A methionine at the very N-terminus of the target, the UPF0145 protein SAMN04489806_1206 from Actinomycetota, begins a strand that paired with the fourth strand of an 81-residue minibinder. In the starting design, the binder's sheet also lay against a target helix, while its second helix covered a proline-bearing loop. All structures and binding effects described here were computed, and none is an experimental measurement.

Target sequence: MIIVTSNEIPGYRIEAVFGEVMGLTVRARDIGSQFTAGFRSLGGGELPEMTQMLYESRHEVMNRMVGEAQQRGANAVVAMRFDSSELGTTWTEVCAYGTAVVAVPLGAGETGSTPQSEWLVQQPAQNGAQPGTASPQ

Starting binder sequence: GLLDAIEQAELVYEVDYLVVFELPNGSEVWIFFDEDDPGEPSPNDQIFIEDKSGDEEYLDDLVEFAFRMMEVMREKRRAAQ

Predicted starting complex, target first:
């Protein structure tokens, strides 16, 4: 699946629009880990526990969003955004949302084609090789 | 052509299911792999592109970079098996 924050994907034509898809989770903030991270920030450097938590949360909500897009028969999501907020001192809400679409790669001679999209159009249908291509299965 | 983004990108996060590249302008490319078979193409492989430039030509370069890096990282993971 190709997921972009832009309204379009270079080298692709949007053939269908299925509407908004979303993934959401609410997580408890670890107050102890937050204080530990704050102490390390006073010394400088990266906060690995916070970085890992952010990537895990984003991965979870993106998978939920992608699952909804796939159920609708989409192969791409455009205008995608992450949104996160704190719910008081105890909770963090993480959301991913965007527009589920069918994106078709443009071939040679089509306006807006790219080297990558031209290559994709020339390939025999192959299962699972490239994100954003329709599976023949 | 070869993309300037490839030479300027930094790998900022890597785990079995995810690699994240950051570009100098703050744009990011995320590549998700199927954890069950990370060295092989999968329908569950995903690309996420956050473009902060607002420039369609730069976004072209990011799309090509993402596909190229997906193949490079797939080969790296295959060799590690």

Mutations always refer to the binder, and each candidate was built from, and compared with, the best design so far.

## Candidate 1: E64V

E64V, in the second helix, was predicted to be neutral and was not kept. The glutamate had rested against target Pro115, whereas valine met the adjacent Gln116, trading one contact for another.

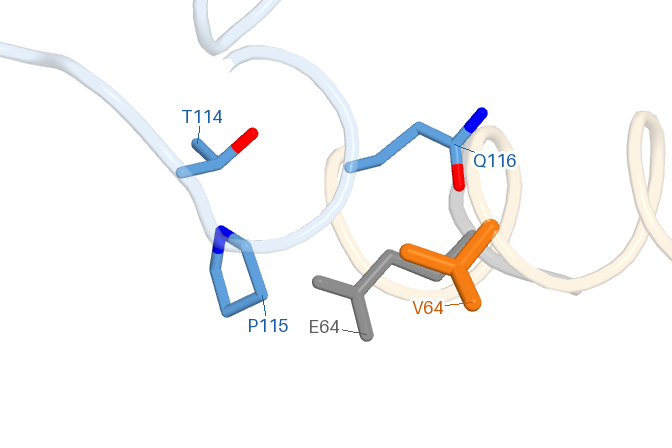
E64V near target Thr114, Pro115 and Gln116, with the old side chain gray, the new one orange and target residues blue. Only one of the repeated predictions is pictured each time, with dashes for its possible hydrogen bonds; a bond that most other predictions lack is treated as absent in the text.

## Candidate 2: Y17I and V63E

Together, Y17I and V63E were predicted to be strongly deleterious. Loop residue Tyr17 had touched target His59, and helical Val63 target Pro10, but the variant could not be placed reliably on the target. Losing an aromatic contact or putting a charge beside proline might each have contributed.

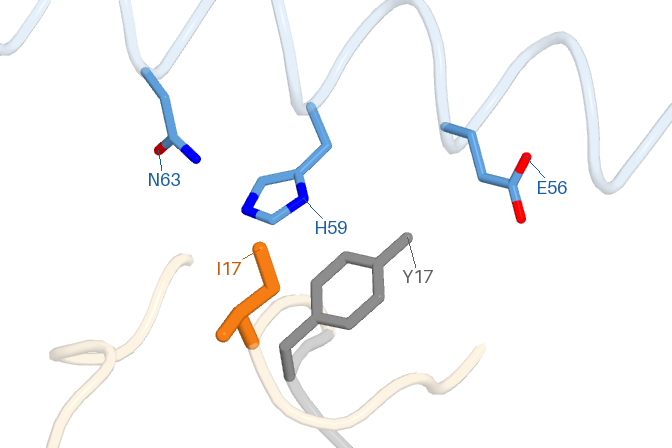
Y17I, overlaid on the earlier design's pose, with target Glu56, His59 and Asn63.

## Candidate 3: P43G

The loop mutation P43G left predicted binding unchanged and was set aside. Neither proline nor glycine made a consistent contact with the target.

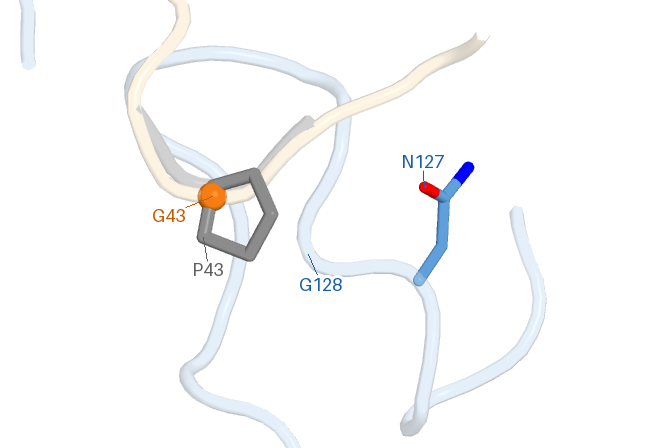
P43G with target Asn127 and Gly128.

## Candidate 4: D60A

With D60A in the second helix, the design was expected to be a much stronger binder and became the best so far. Alanine lay against target Pro10, as aspartate had, while binder Glu56 gained a contact with that proline and binder Glu64 with target Gln116. A methyl group probably suited the nonpolar ring better than a carboxylate, which is costly to remove from water, and alanine also favors helices.

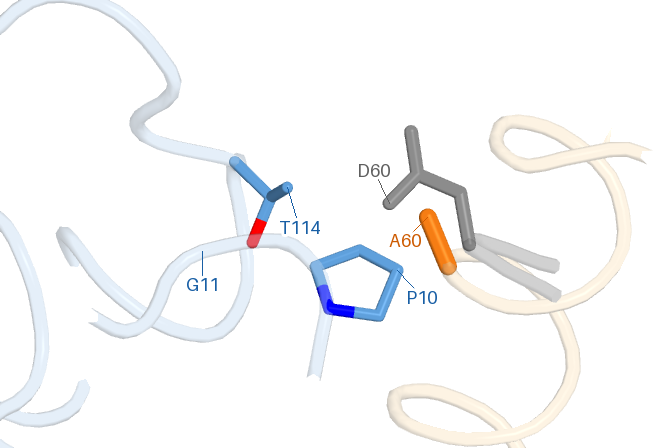
D60A with target Pro10, Gly11 and Thr114.

## Candidate 5: V63I

V63I was predicted to be neutral and was not adopted. In the D60A background, this helical position faced target Gln116, and the extra carbon of isoleucine reached no new partner.

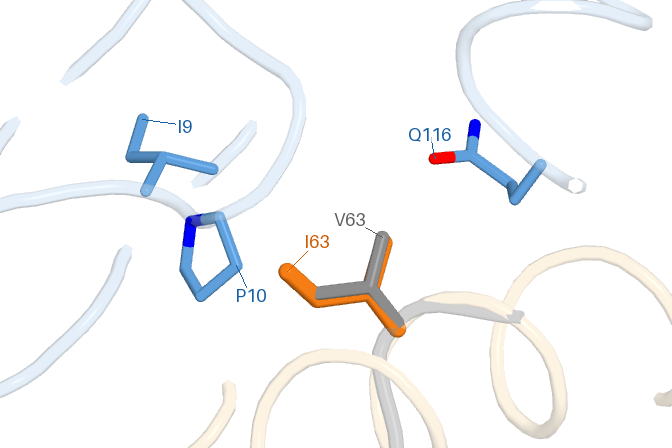
V63I with target Ile9, Pro10 and Gln116.

## Candidate 6: P43H

No change in binding was expected from P43H, so proline stayed. It had grazed target Gln70, and histidine only brushed target Gly128, leaving this loop position at the fringe of the interface.

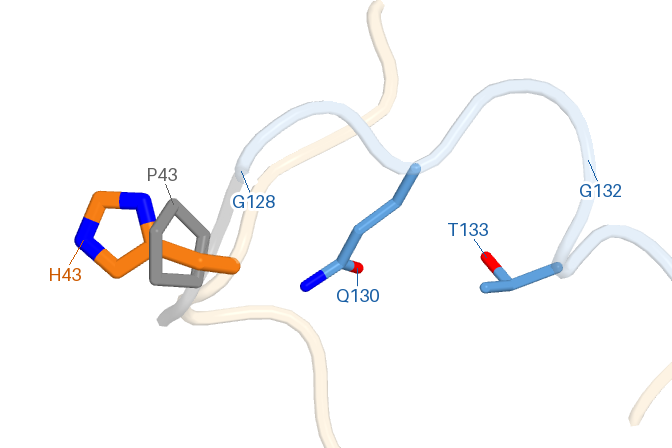
P43H with target Gly128, Gln130, Gly132 and Thr133.

## Candidate 7: I49M and A60W

The candidate carrying I49M and A60W was expected to be a weaker binder. In the fourth strand, Met49 preserved the backbone hydrogen bonds to target Ile3 and Thr5 and touched target Val4. Trp60 spanned target Pro10 and Thr114, and binder Val63 and Glu64 gained contacts there, but binder Glu56 left the proline. Crowding by tryptophan or methionine's lower preference for strands could have outweighed the gains; the two were not separated.

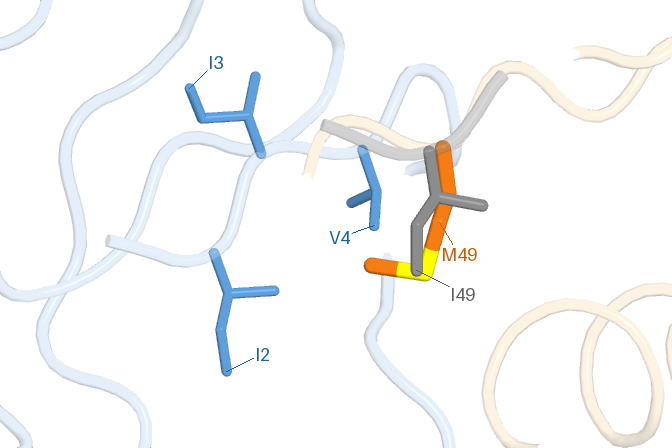
I49M with target Ile2, Ile3 and Val4.

## Candidate 8: F67Y

F67Y, in the second helix, was predicted to be neutral and was not retained. Phenylalanine had contacted target Ile2 and Gln116. Tyrosine kept Gln116, reached target Pro131 and hydrogen-bonded to target Tyr12, while binder Val63 took over Ile2. The new bond may only have repaid the cost of taking a hydroxyl out of water.

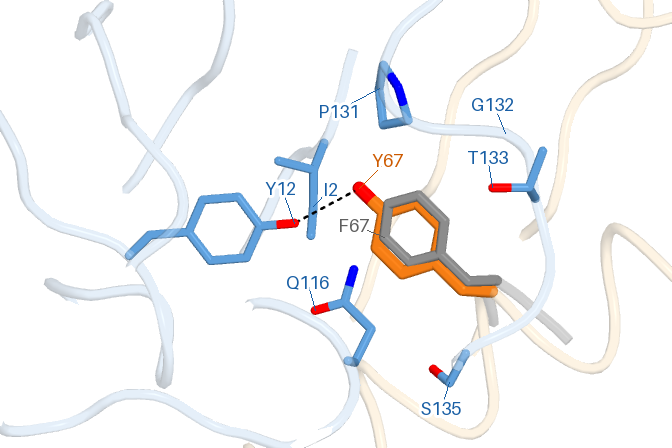
F67Y with target Ile2, Tyr12, Gln116 and Pro131.

## Candidate 9: S42T

Predicted binding was indifferent to S42T, and serine remained. Neither residue engaged the target steadily from this loop position.

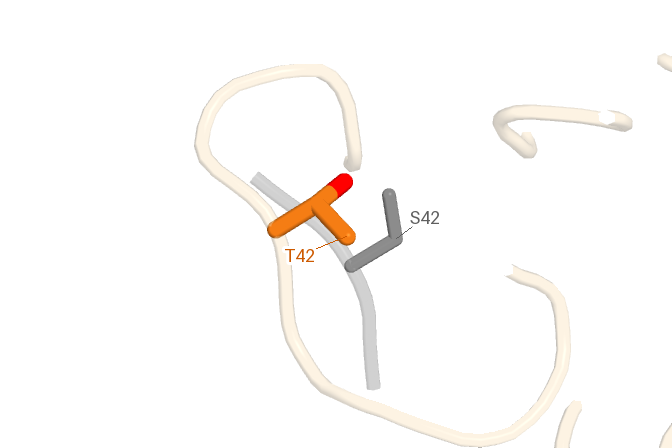
S42T, with no target residue close enough to be drawn.

## Candidate 10: D45N and V63Y

Combining D45N with V63Y was predicted to be deleterious. The backbone hydrogen bond to target Met1 passed from binder loop residue 45 to Asn44, and binder Gln46 lost target Asn63 and Val66. Tyr63 exchanged target Gln116 for Val4, Ile9 and Pro10, while binder Glu56 lost that proline. Either a disturbed entry into the paired strand or the bulky ring could have been responsible.

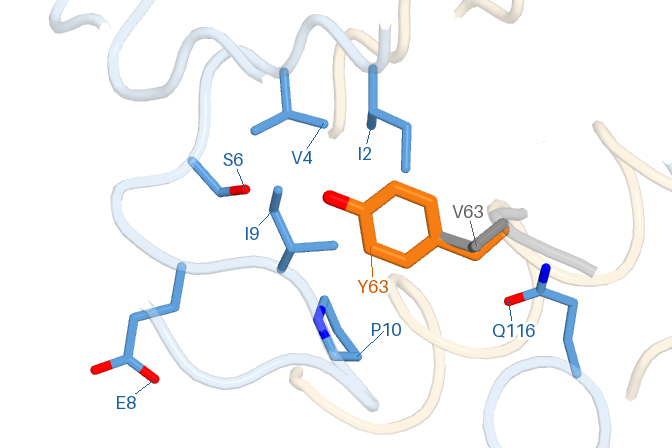
V63Y with target Val4, Ile9, Pro10 and Gln116.

## Candidate 11: P43N and E56A

A weaker binder was expected from P43N with E56A. Asn43 made only glancing contacts, with target Gln70 and the target's C-terminal tail. In the second helix, Ala56 scarcely reached target Pro10, against which glutamate had rested. Reduced cover of the proline was a plausible cause, although neither mutation was tested alone.

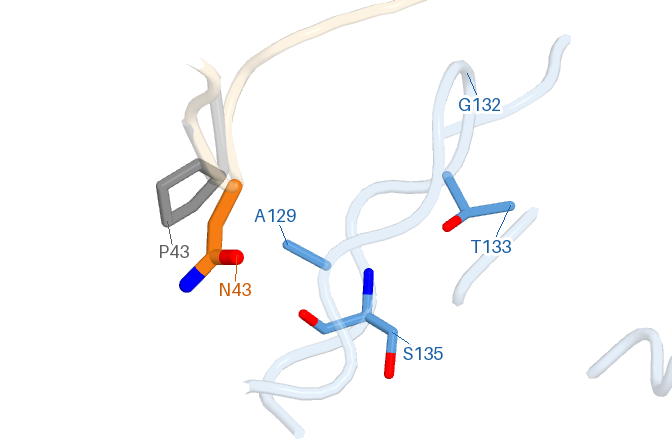
P43N with target Ala129, Gly132, Thr133 and Ser135.

## Candidate 12: N44H

N44H was predicted to be neutral and was not carried forward. Like the asparagine before it, this loop histidine found no lasting partner on the target.

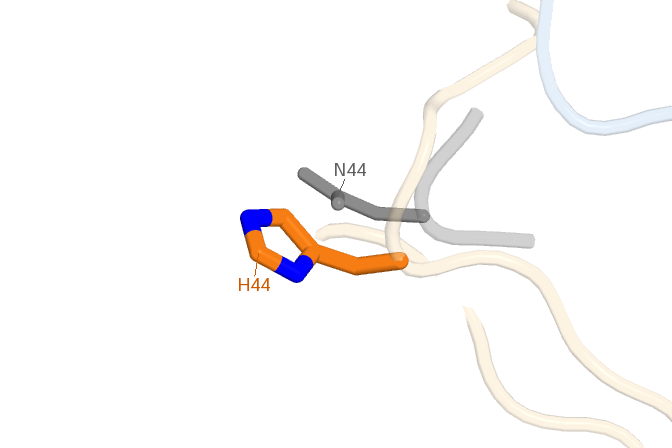
N44H, with no target residue near enough to be shown.

## Candidate 13: Q46W

Q46W, in the fourth strand, was predicted to be beneficial and joined D60A in the best design so far. Glutamine had hydrogen-bonded to target Asn63 and touched Val66. Tryptophan did both and also reached target Met1, Ile3 and Met62. Its indole probably helped by bridging nonpolar side chains of the target's strand and helix while still offering a hydrogen-bond donor. Nearby, binder Phe32 shifted from target Met62 to Asn63, and the backbone of binder Pro43 bonded to target Gln70.

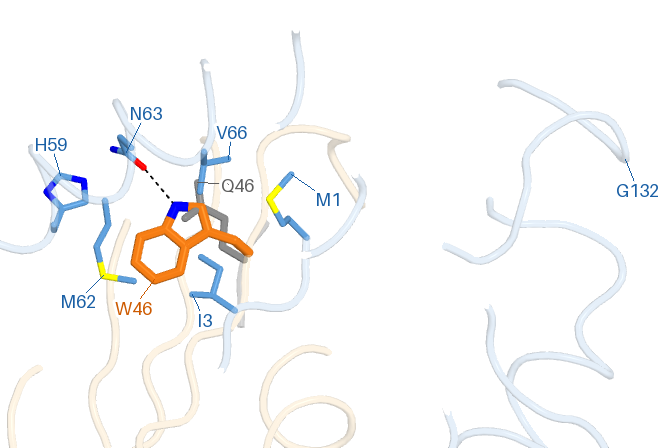
Q46W with target Met1, Ile3, Met62, Asn63 and Val66.

## Candidate 14: Y13I

The first-strand mutation Y13I made no appreciable difference to predicted binding, and tyrosine stayed. Isoleucine still lay against target Gln52 and Tyr55, suggesting that these contacts did not require a ring. Gains elsewhere, including a hydrogen bond from binder Glu28 to target Tyr55, brought no net advantage.

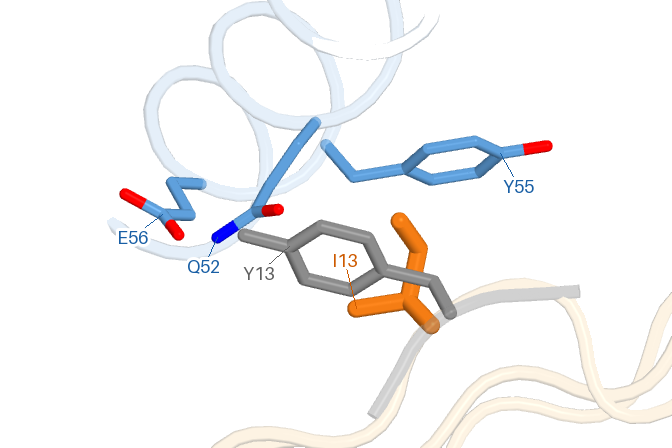
Y13I with target Gln52, Tyr55 and Glu56.

## Candidate 15: F32S and V63I

F32S with V63I was expected to give a stronger binder, and both were carried forward. In the third strand, Phe32 had leaned on target His59 and Asn63; serine instead hydrogen-bonded to His59, which binder Trp46 now also touched. Ile63 met target Gln116 just as valine had. Because V63I alone had been neutral, albeit before Q46W, F32S was the likelier contributor, perhaps by giving the histidine a polar partner and the tryptophan more room.

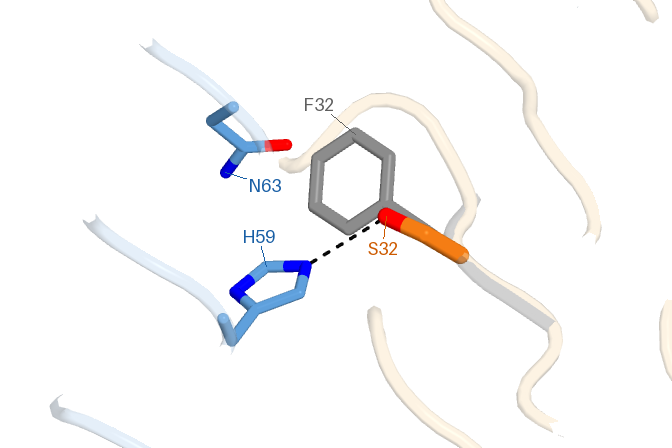
F32S with target His59 and Asn63.

## Candidate 16: F67V

F67V was predicted to be neutral and was not kept. Valine retained target Gln116 but gave up Ile2, and binder Ile63 lost its contact with Gln116. These contacts apparently contributed little.

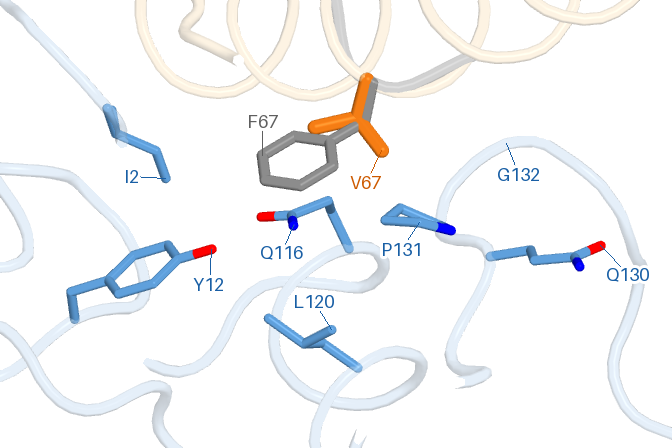
F67V with target Ile2, Tyr12 and Gln116.

## Candidate 17: E64S

With E64S, binding was expected to stay about the same, so glutamate remained. Serine maintained the contact with target Gln116, although binder Ile63 lost its own. As with valine earlier, the charge at position 64 seemed dispensable.

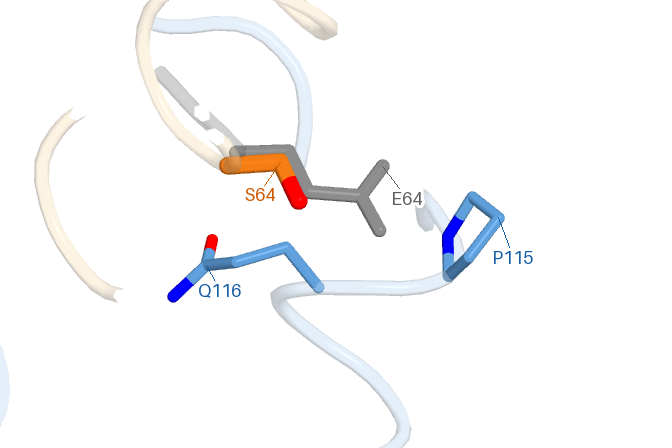
E64S with target Pro115 and Gln116.

## Candidate 18: L18D

L18D, in the second strand, was predicted to be deleterious. Aspartate touched target His59 as leucine had, but binder Tyr13 and Tyr17 both lost their hydrogen bonds to target Glu56, despite new contacts elsewhere in the sheet. The added carboxylate may have repelled that glutamate or been costly to bury.

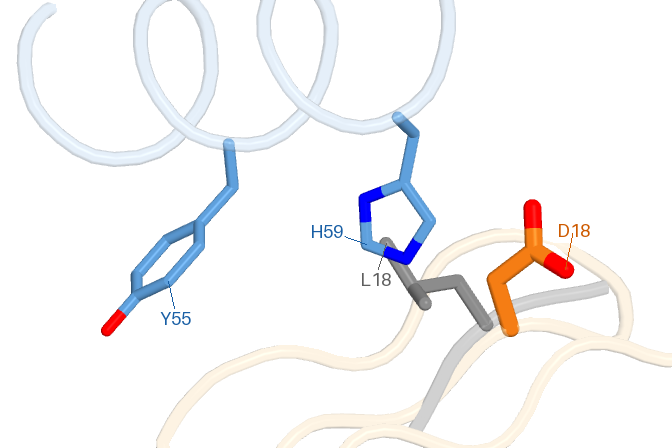
L18D with target Tyr55 and His59.

## The resulting design and the target's preferences

The best design overall was candidate 15, which carried F32S, Q46W, D60A and V63I. It was expected to be a much stronger binder than the starting design, and its interface was modelled with confidence.

Final binder sequence: GLLDAIEQAELVYEVDYLVVFELPNGSEVWISFDEDDPGEPSPNDWIFIEDKSGDEEYLADLIEFAFRMMEVMREKRRAAQ

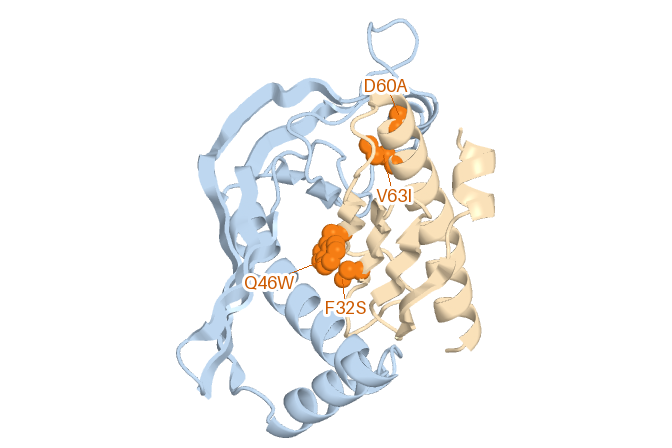
The whole final complex, with the target pale blue, the binder pale orange and side chains that differ from the start as orange spheres.

The predictions favored a binder that pairs its backbone, at positions 45, 47 and 49, with target Met1, Ile3 and Thr5. Beside this pairing, they preferred tryptophan at binder position 46, covering nonpolar target residues while bonding to target Asn63. Binder Phe48 sat among target Ile3, Met62, Met80 and Phe82, and binder Trp30 lay along the target helix, though neither was varied. Facing target His59, the favored combination was a small hydrogen-bonding residue at 32 and leucine rather than aspartate at 18.

Over target Pro10, alanine was strongly preferred to aspartate at binder position 60, accompanied by Glu56 and Leu59, with valine or isoleucine nearby at 63. Tryptophan at 60, glutamate or tyrosine at 63, and alanine at 56 appeared only in unfavorable double mutants, so they warrant caution without individual blame, as do their partner mutations. Single mutations at binder positions 13, 42, 43, 44, 64 and 67 left predicted binding essentially unchanged.